Interviewer: What surface does this minibinder cover?

Designer: It covers a patch of pyridoxamine 5'-phosphate oxidase from Nonomuraea, where a helix and a neighboring strand expose hydrophobic side chains bordered by acidic ones. All structures and binding changes here are computed, and none is confirmed by experiment.

Interviewer: The target sequence is: MYQNGTGDRRLRELPETEALRLLAEVPFGRVVFTRHALPAIRPVNHVVVDGRIVIRSSPGTILGSHVAPAEAVVVAYEADELDGHERLGWSVIVTGVARLVTDPEEAALLRGMLTPWVAGEMEQVIRIQPEIVNGFALVPADARDGARTKIGPAG

The starting binder is: SPENSEALRLLRELERLIRDEDSSDEEVAEAARRLREAAEREEDPEVLARVADGLEELILEYFERSGRRTDIPAMDELLGAFQAARGLARRRRR

Predicted complex (target, then binder):
């Protein structure tokens, strides 16, 4: 007898602040954007700074090569830490507004927070302001509501 | 224990220096170097995460204090400490 969805695991919706904290704890995610009228997705390294997602991108990839500096595009950003064996973890999807960081000194600062890099400063720095944050955790079915989500490698 | 952490003590010391407008860039750089060294010895990933969070805030404050410049040696030391604490926090969670 199969009992799919028998309460072995369940989804717990995450408050926005917890979802953003979890997203900040991992080093990369996936940005989803429109390119040539089609959806595109790219894995990128990120850091969360002052509640905003910061990524590096080659020019013309996410914002188009002709986008004026003040312009913004709506993107989605996803990060997760899911364990297929344990069927536990979390996923966070942010819908937000991506803008180029145009101040050269601010861009340099943010690149320094992303990862060490010895190559020139050719990549654009893009800041994504979260507008809609949806997160969920996959937890044991008997887990108490409101328990802090903590997914550790050994734990 | 977190309350006895040398790294957290040095983070508070760095915080005081950055918020003291009479402190020099060299004093900030020295404090950042000491904090990085303490973070490298720190074994508790939660302490390391708190250090990284604190450094993020202080880096943004120092950026404004310095006239929004990144070509100051103290900024290199602050960024290095941040990267070390964040990287170690992830590594020690495993």
């Amino acid at each position: 007898m199969y009992q799919n969805g028998t309460g072995d695991r369940r989804l717990r919706e995450l408050p926005e602040t917890e979802a953003l904290r979890l997203l900040a704890e991992v080093p990369f995610g996936r940005v989803v954007f429109t390119r040539h009228a089609l959806p595109a997705i790219r894995p990128v390294n990120h850091v969360v700074v002052d509640g905003r997602i910061v990524i590096r991108s080659s020019p013309g990839t996410i914002l188009g090569s002709h986008v004026a500096p003040a312009e913004a595009v709506v993107v989605a950003y996803e990060a997760d830490e899911l364990d297929g064996h344990e069927r536990l973890g979390w996923s966070v999807i942010v819908t937000g507004v991506a803008r180029l960081v145009t101040d050269p000194e601010e861009a340099a600062l943010l690149r320094g927070m992303l990862t060490p890099w010895v190559a020139g400063e050719m990549e654009q720095v893009i800041r994504i302001q979260p507008e809609i944050v949806n997160g969920f955790a996959l937890v044991p079915a008997d887990a108490r509501d409101g328990a802090r989500t903590k997914i550790g490698p050994a734990g | 224990s977190p309350e006895n952490s040398e790294a957290l003590r040095l983070l508070r010391e760095l915080e005081r220096l950055i918020r003291d407008e009479d402190s020099s860039d060299e004093e900030v750089a020295e404090a950042a170097r000491r904090l990085r060294e303490a973070a490298e010895r720190e074994e508790d990933p939660e302490v390391l995460a708190r250090v990284a969070d604190g450094l993020e805030e202080l880096i943004l404050e120092y950026f404004e204090r310095s006239g929004r410049r990144t070509d100051i040696p103290a900024m290199d030391e602050l960024l290095g400490a941040f990267q070390a604490a964040r990287g170690l926090a992830r590594r020690r969670r495993r």

What does T70S do?

Designer: The binder's T70, in a loop, hydrogen-bonds to target E105 through backbone and side chain, and rests against A108 and L109. The mutation is predicted to boost binding and gives us the working design. Serine keeps both bonds and the L109 contact, so the methyl seems dispensable, though the contacts don't explain the gain.

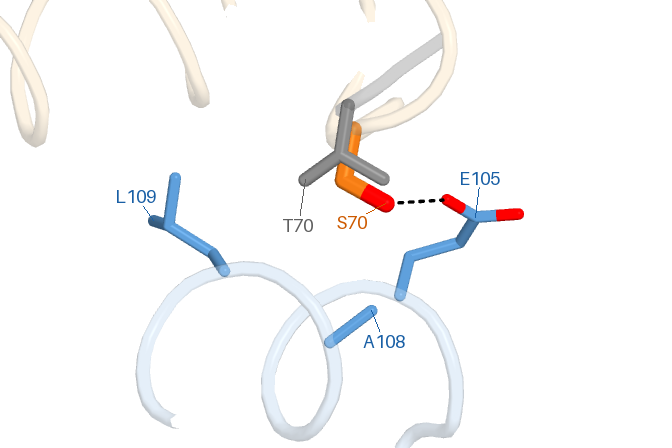
T70S is shown with the old side chain gray, the new one orange, and target E105, A108 and L109 blue. Only one of the repeated predictions is pictured each time, with dashes for its possible hydrogen bonds; the text counts only contacts that most of the models share.

Interviewer: And I59F?

Designer: I59, on binder helix 3, lies against target L109. Computed binding goes down sharply, and the binder has no reliable placement. The ring is probably too bulky for this space.

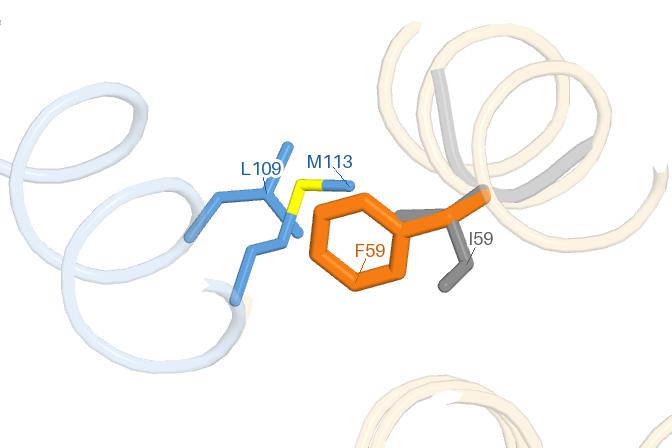
I59F is overlaid on the earlier pose beside target L109 and M113.

Interviewer: What about E56Y?

Designer: In the working design, E56 on helix 3 leans on target M113. This design underperforms badly in silico. No dependable binding arrangement emerges, perhaps because tyrosine crowds the interface.

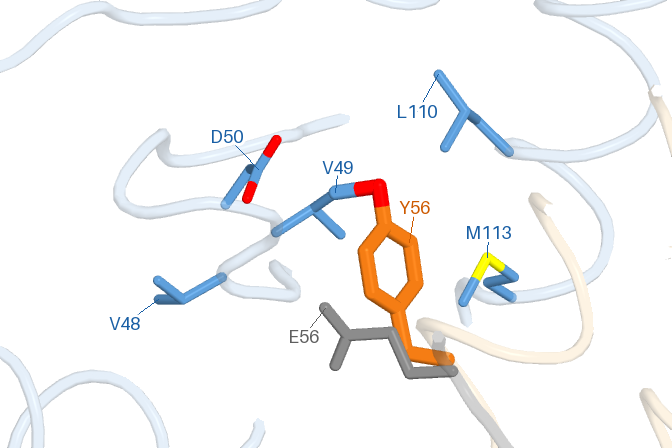
E56Y is shown with target V48, V49, D50 and M113.

Interviewer: And E56A, at that same contact with target M113?

Designer: Computed binding is essentially unchanged, so glutamate stays for now. Alanine only grazes M113, while binder R86 gains a hydrogen bond to the target's H46 backbone and binder E46 nears the like-charged target E25. These effects may cancel.

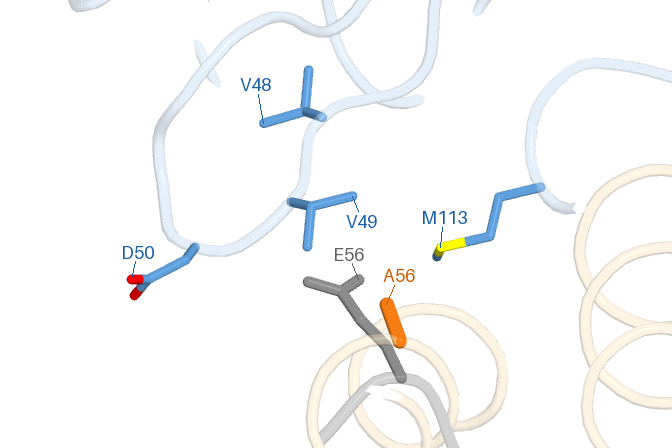
E56A is shown with target V48, V49, D50 and M113.

Interviewer: How about E56S?

Designer: Replacing that glutamate with serine is predicted to stabilize the complex, and it joins the working design. Serine just brushes target V48, V49 and M113, but binder F82 now meets target V47, and binder R86 bonds to the target's H46 backbone. A small polar residue may let the neighboring helix settle better.

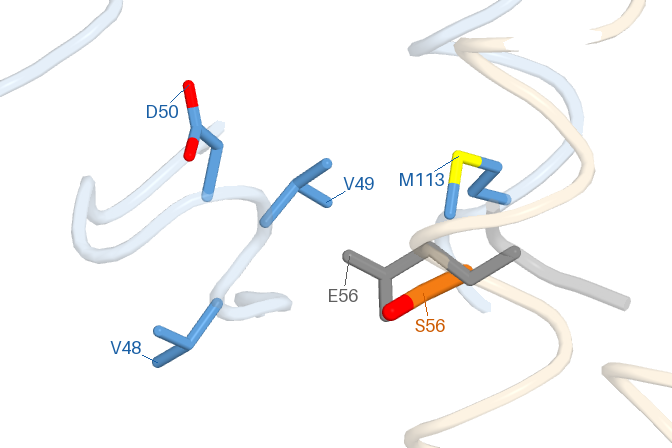
E56S is shown with target V48, V49, D50 and M113.

Interviewer: What happens with R68Y?

Designer: The binder's loop residue R68 forms salt bridges with target D103 and E106. The mutation is predicted to diminish binding greatly, leaving the binder's position uncertain. Neutral tyrosine cannot replace those charge pairs, which likely anchor the loop.

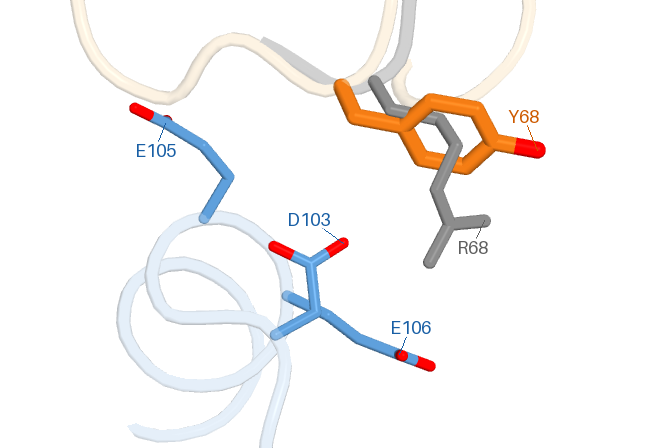
R68Y is overlaid on the earlier pose beside target D103, E105 and E106.

Interviewer: And R86H?

Designer: R86, on binder helix 4, donates a hydrogen bond to the target's H46 backbone. Computed binding goes down. Histidine only skims target A24 and V47, and binder S70 loses its contact with target L109. Histidine is probably too short to reach that backbone.

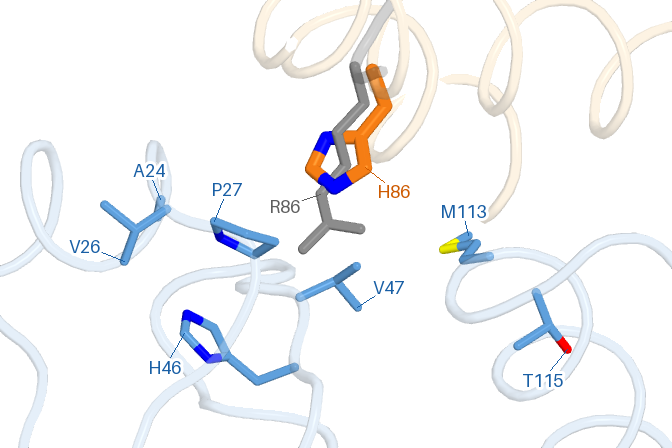
R86H is shown with target A24, H46 and V47.

Interviewer: What does R90W do?

Designer: R90, a turn further along, touches target P27 and forms a salt bridge with E81. The new design outperforms the working design in silico and replaces it. Tryptophan lies across target V26, P27 and E81, and binder R93 gains a hydrogen bond to the target's E25 backbone. The broad ring apparently buries enough surface to outweigh the lost salt bridge.

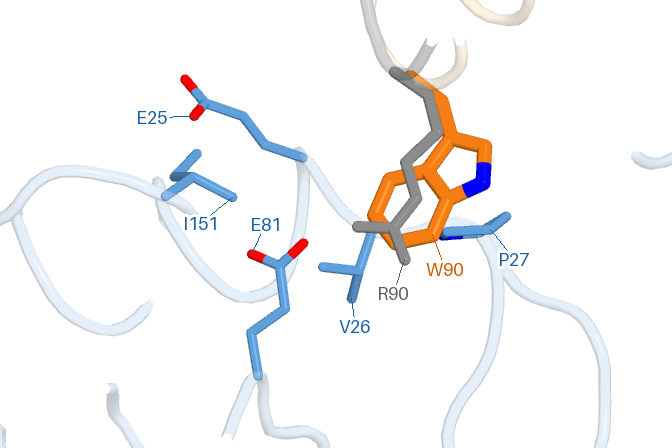
R90W is shown with target E25, V26, P27 and E81.

Interviewer: How does F63N fare?

Designer: F63, on helix 3, covers target E105, E106 and L109. The mutation is predicted to destabilize the complex severely. Asparagine touches only L109. Binder R68 also loses its bridge to target E106, binder L79 its contact with target L109, and binder Q83 its bond to the target's M113 backbone. The ring seems to support the surrounding interface.

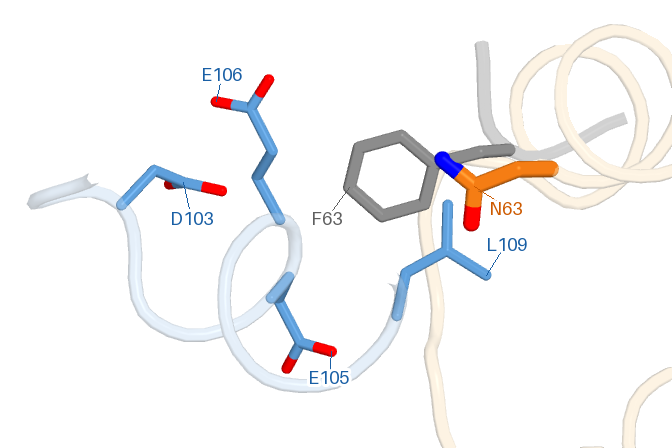
F63N is shown with target E105, E106 and L109.

Interviewer: And R69M?

Designer: R69, in the binder's loop, makes only glancing contact with target E105. Computed binding goes down steeply. Methionine touches E105 just as lightly, and binder S70 even gains a bond to that residue's backbone, so the contacts don't explain the drop. Losing a positive charge beside an acidic patch might.

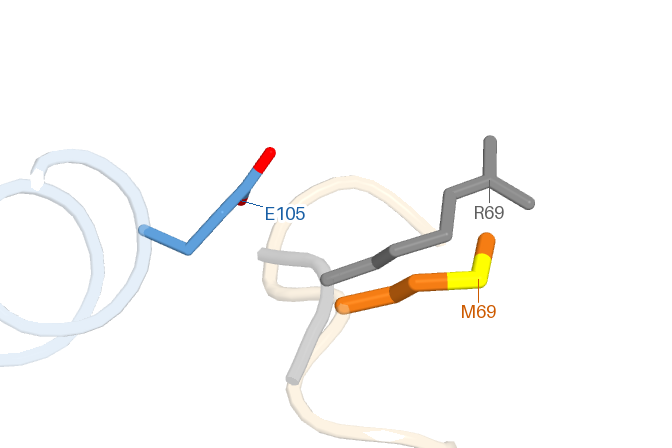
R69M is shown with target E105.

Interviewer: What about R86L?

Designer: Binder R86 currently bonds to the target's H46 backbone and rests on V47. This design underperforms in silico. Leucine hardly reaches target A24 and V47, binder L79 leaves target L109, and binder Q83 loses its bond to target M113. As with histidine, the likely problem is the lack of a long hydrogen-bond donor.

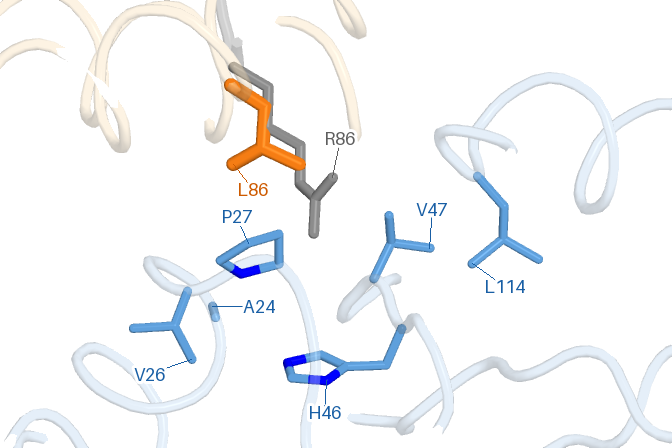
R86L is shown with target A24, H46 and V47.

Interviewer: And L60A?

Designer: L60, on helix 3, sits against V49 in the target's strand. The mutation is predicted to diminish binding. Alanine makes no lasting contact with the target, presumably leaving a gap where leucine shields the valine from water.

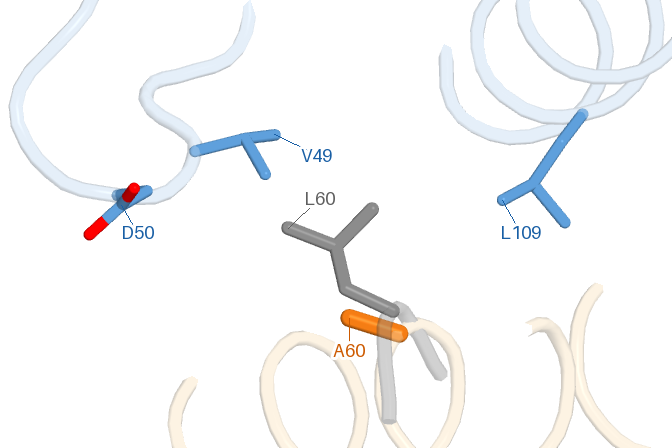
L60A is shown with target V49, D50 and L109.

Interviewer: What happens with F63L?

Designer: It replaces the binder's ring over target E105, E106 and L109. Computed binding goes down, though less than with asparagine. Leucine touches the same residues, but the salt bridge from binder R68 to target E106 and the contact from binder L79 to target L109 disappear. Binder E57 also approaches the like-charged target D50. Hydrophobicity seems to substitute only partly for the ring's shape.

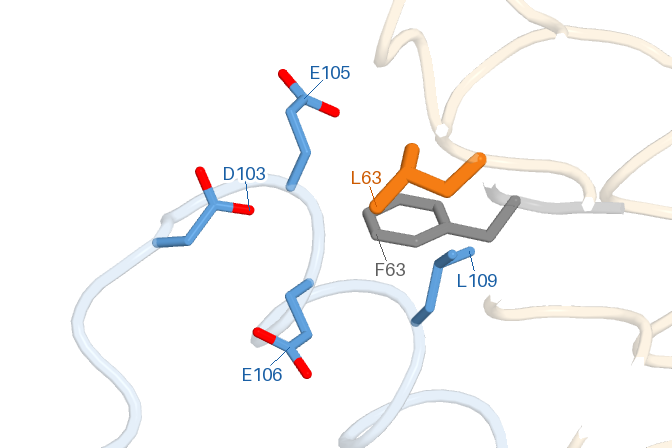
F63L is shown with target E105, E106 and L109.

Interviewer: How about I59V?

Designer: Binder I59 now contacts both target L109 and M113. Predicted binding holds level, and isoleucine stays. Valine keeps only L109, suggesting that the reach to M113 adds little and that this position accepts trimming better than enlargement.

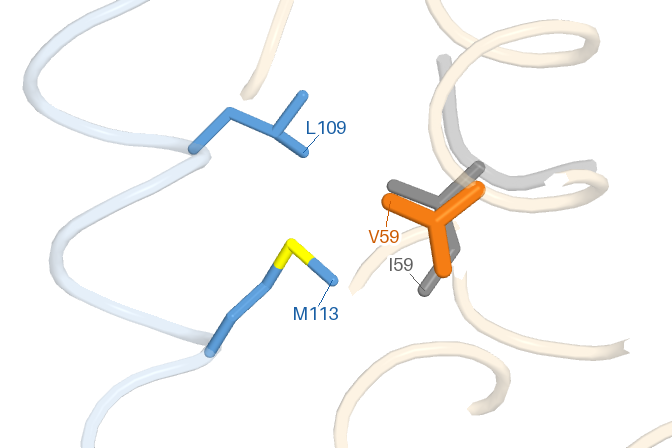
I59V is shown with target L109 and M113.

Interviewer: And S70R?

Designer: Binder S70 holds target E105 through backbone and side chain and touches L109. The designs perform alike in silico, so serine remains. Arginine keeps the backbone bond, loses the side-chain bond, and lies along target A108 and L109. Its extra packing or positive charge may compensate.

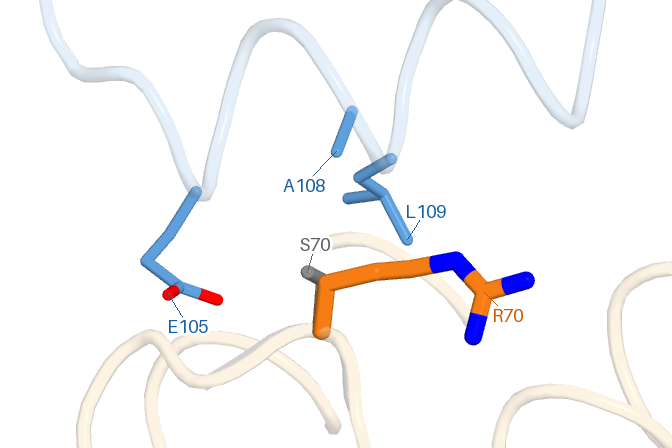
S70R is shown with target E105, A108 and L109.

Interviewer: What does M75V do?

Designer: M75, on binder helix 4, presses against target L109. Computed binding scarcely moves, and the mutation is not kept. Valine only brushes L109, and binder L79 loses touch with it too. Other binder residues may cover that leucine well enough.

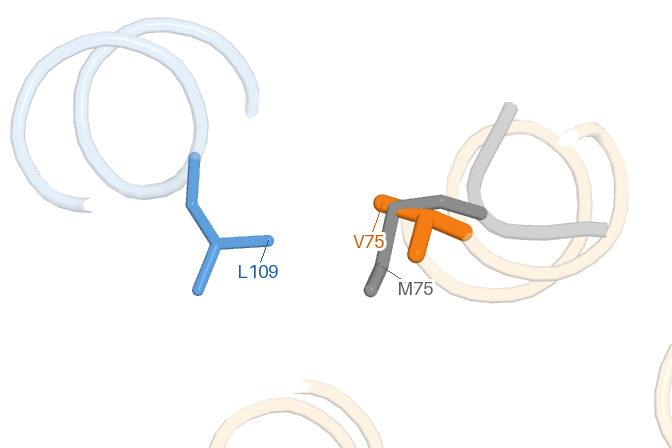
M75V is shown with target L109.

Interviewer: And F82P?

Designer: F82, within helix 4, spans target V47 and M113. The mutation is predicted to destabilize the complex greatly, and no trustworthy bound structure results. Proline removes the ring and tends to break helices, and either effect could be responsible.

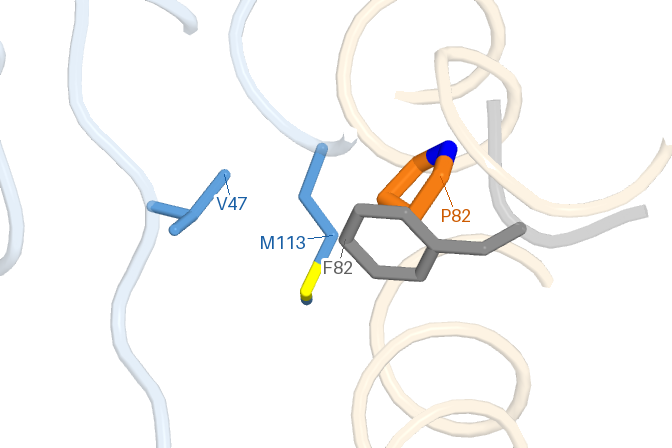
F82P is shown with target V47 and M113.

Interviewer: Which design ranks highest overall?

Designer: The one carrying E56S+T70S+R90W, which far outperforms the start in silico and has a confidently modelled interface. Its sequence is: SPENSEALRLLRELERLIRDEDSSDEEVAEAARRLREAAEREEDPEVLARVADGLSELILEYFERSGRRSDIPAMDELLGAFQAARGLAWRRRR

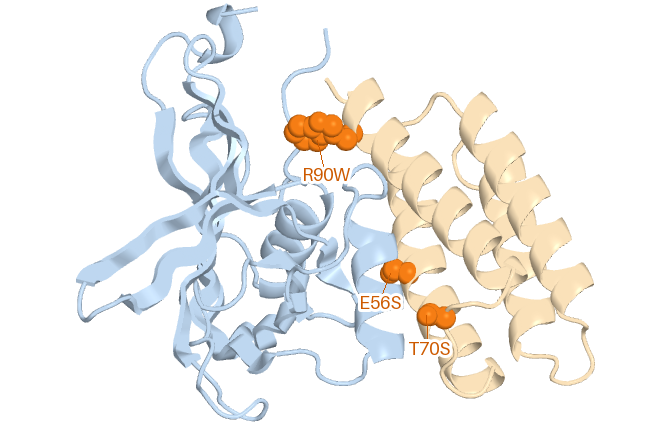
The final complex shows the target in pale blue and the binder in pale orange, with the side chains from E56S+T70S+R90W as orange spheres.

Interviewer: So what does this target want from a binder?

Designer: The predictions favor a fitted hydrophobic core over target V47, V49, L109 and M113. On the binder, that means isoleucine or valine at 59, leucine at 60, and phenylalanine at 63 and 82. Around the core, they favor arginine at 68 and 69 beside the target's acidic patch, arginine at 86 to reach the target backbone, serine at 56, and tryptophan at 90 over target V26 and P27. Binder position 70 takes serine or arginine, both keeping the backbone bond to target E105, and 75 tolerates valine. They argue against aromatic bulk at binder positions 56 and 59, smaller side chains at 60, 63 and 86, removing the loop's positive charges, and proline at 82.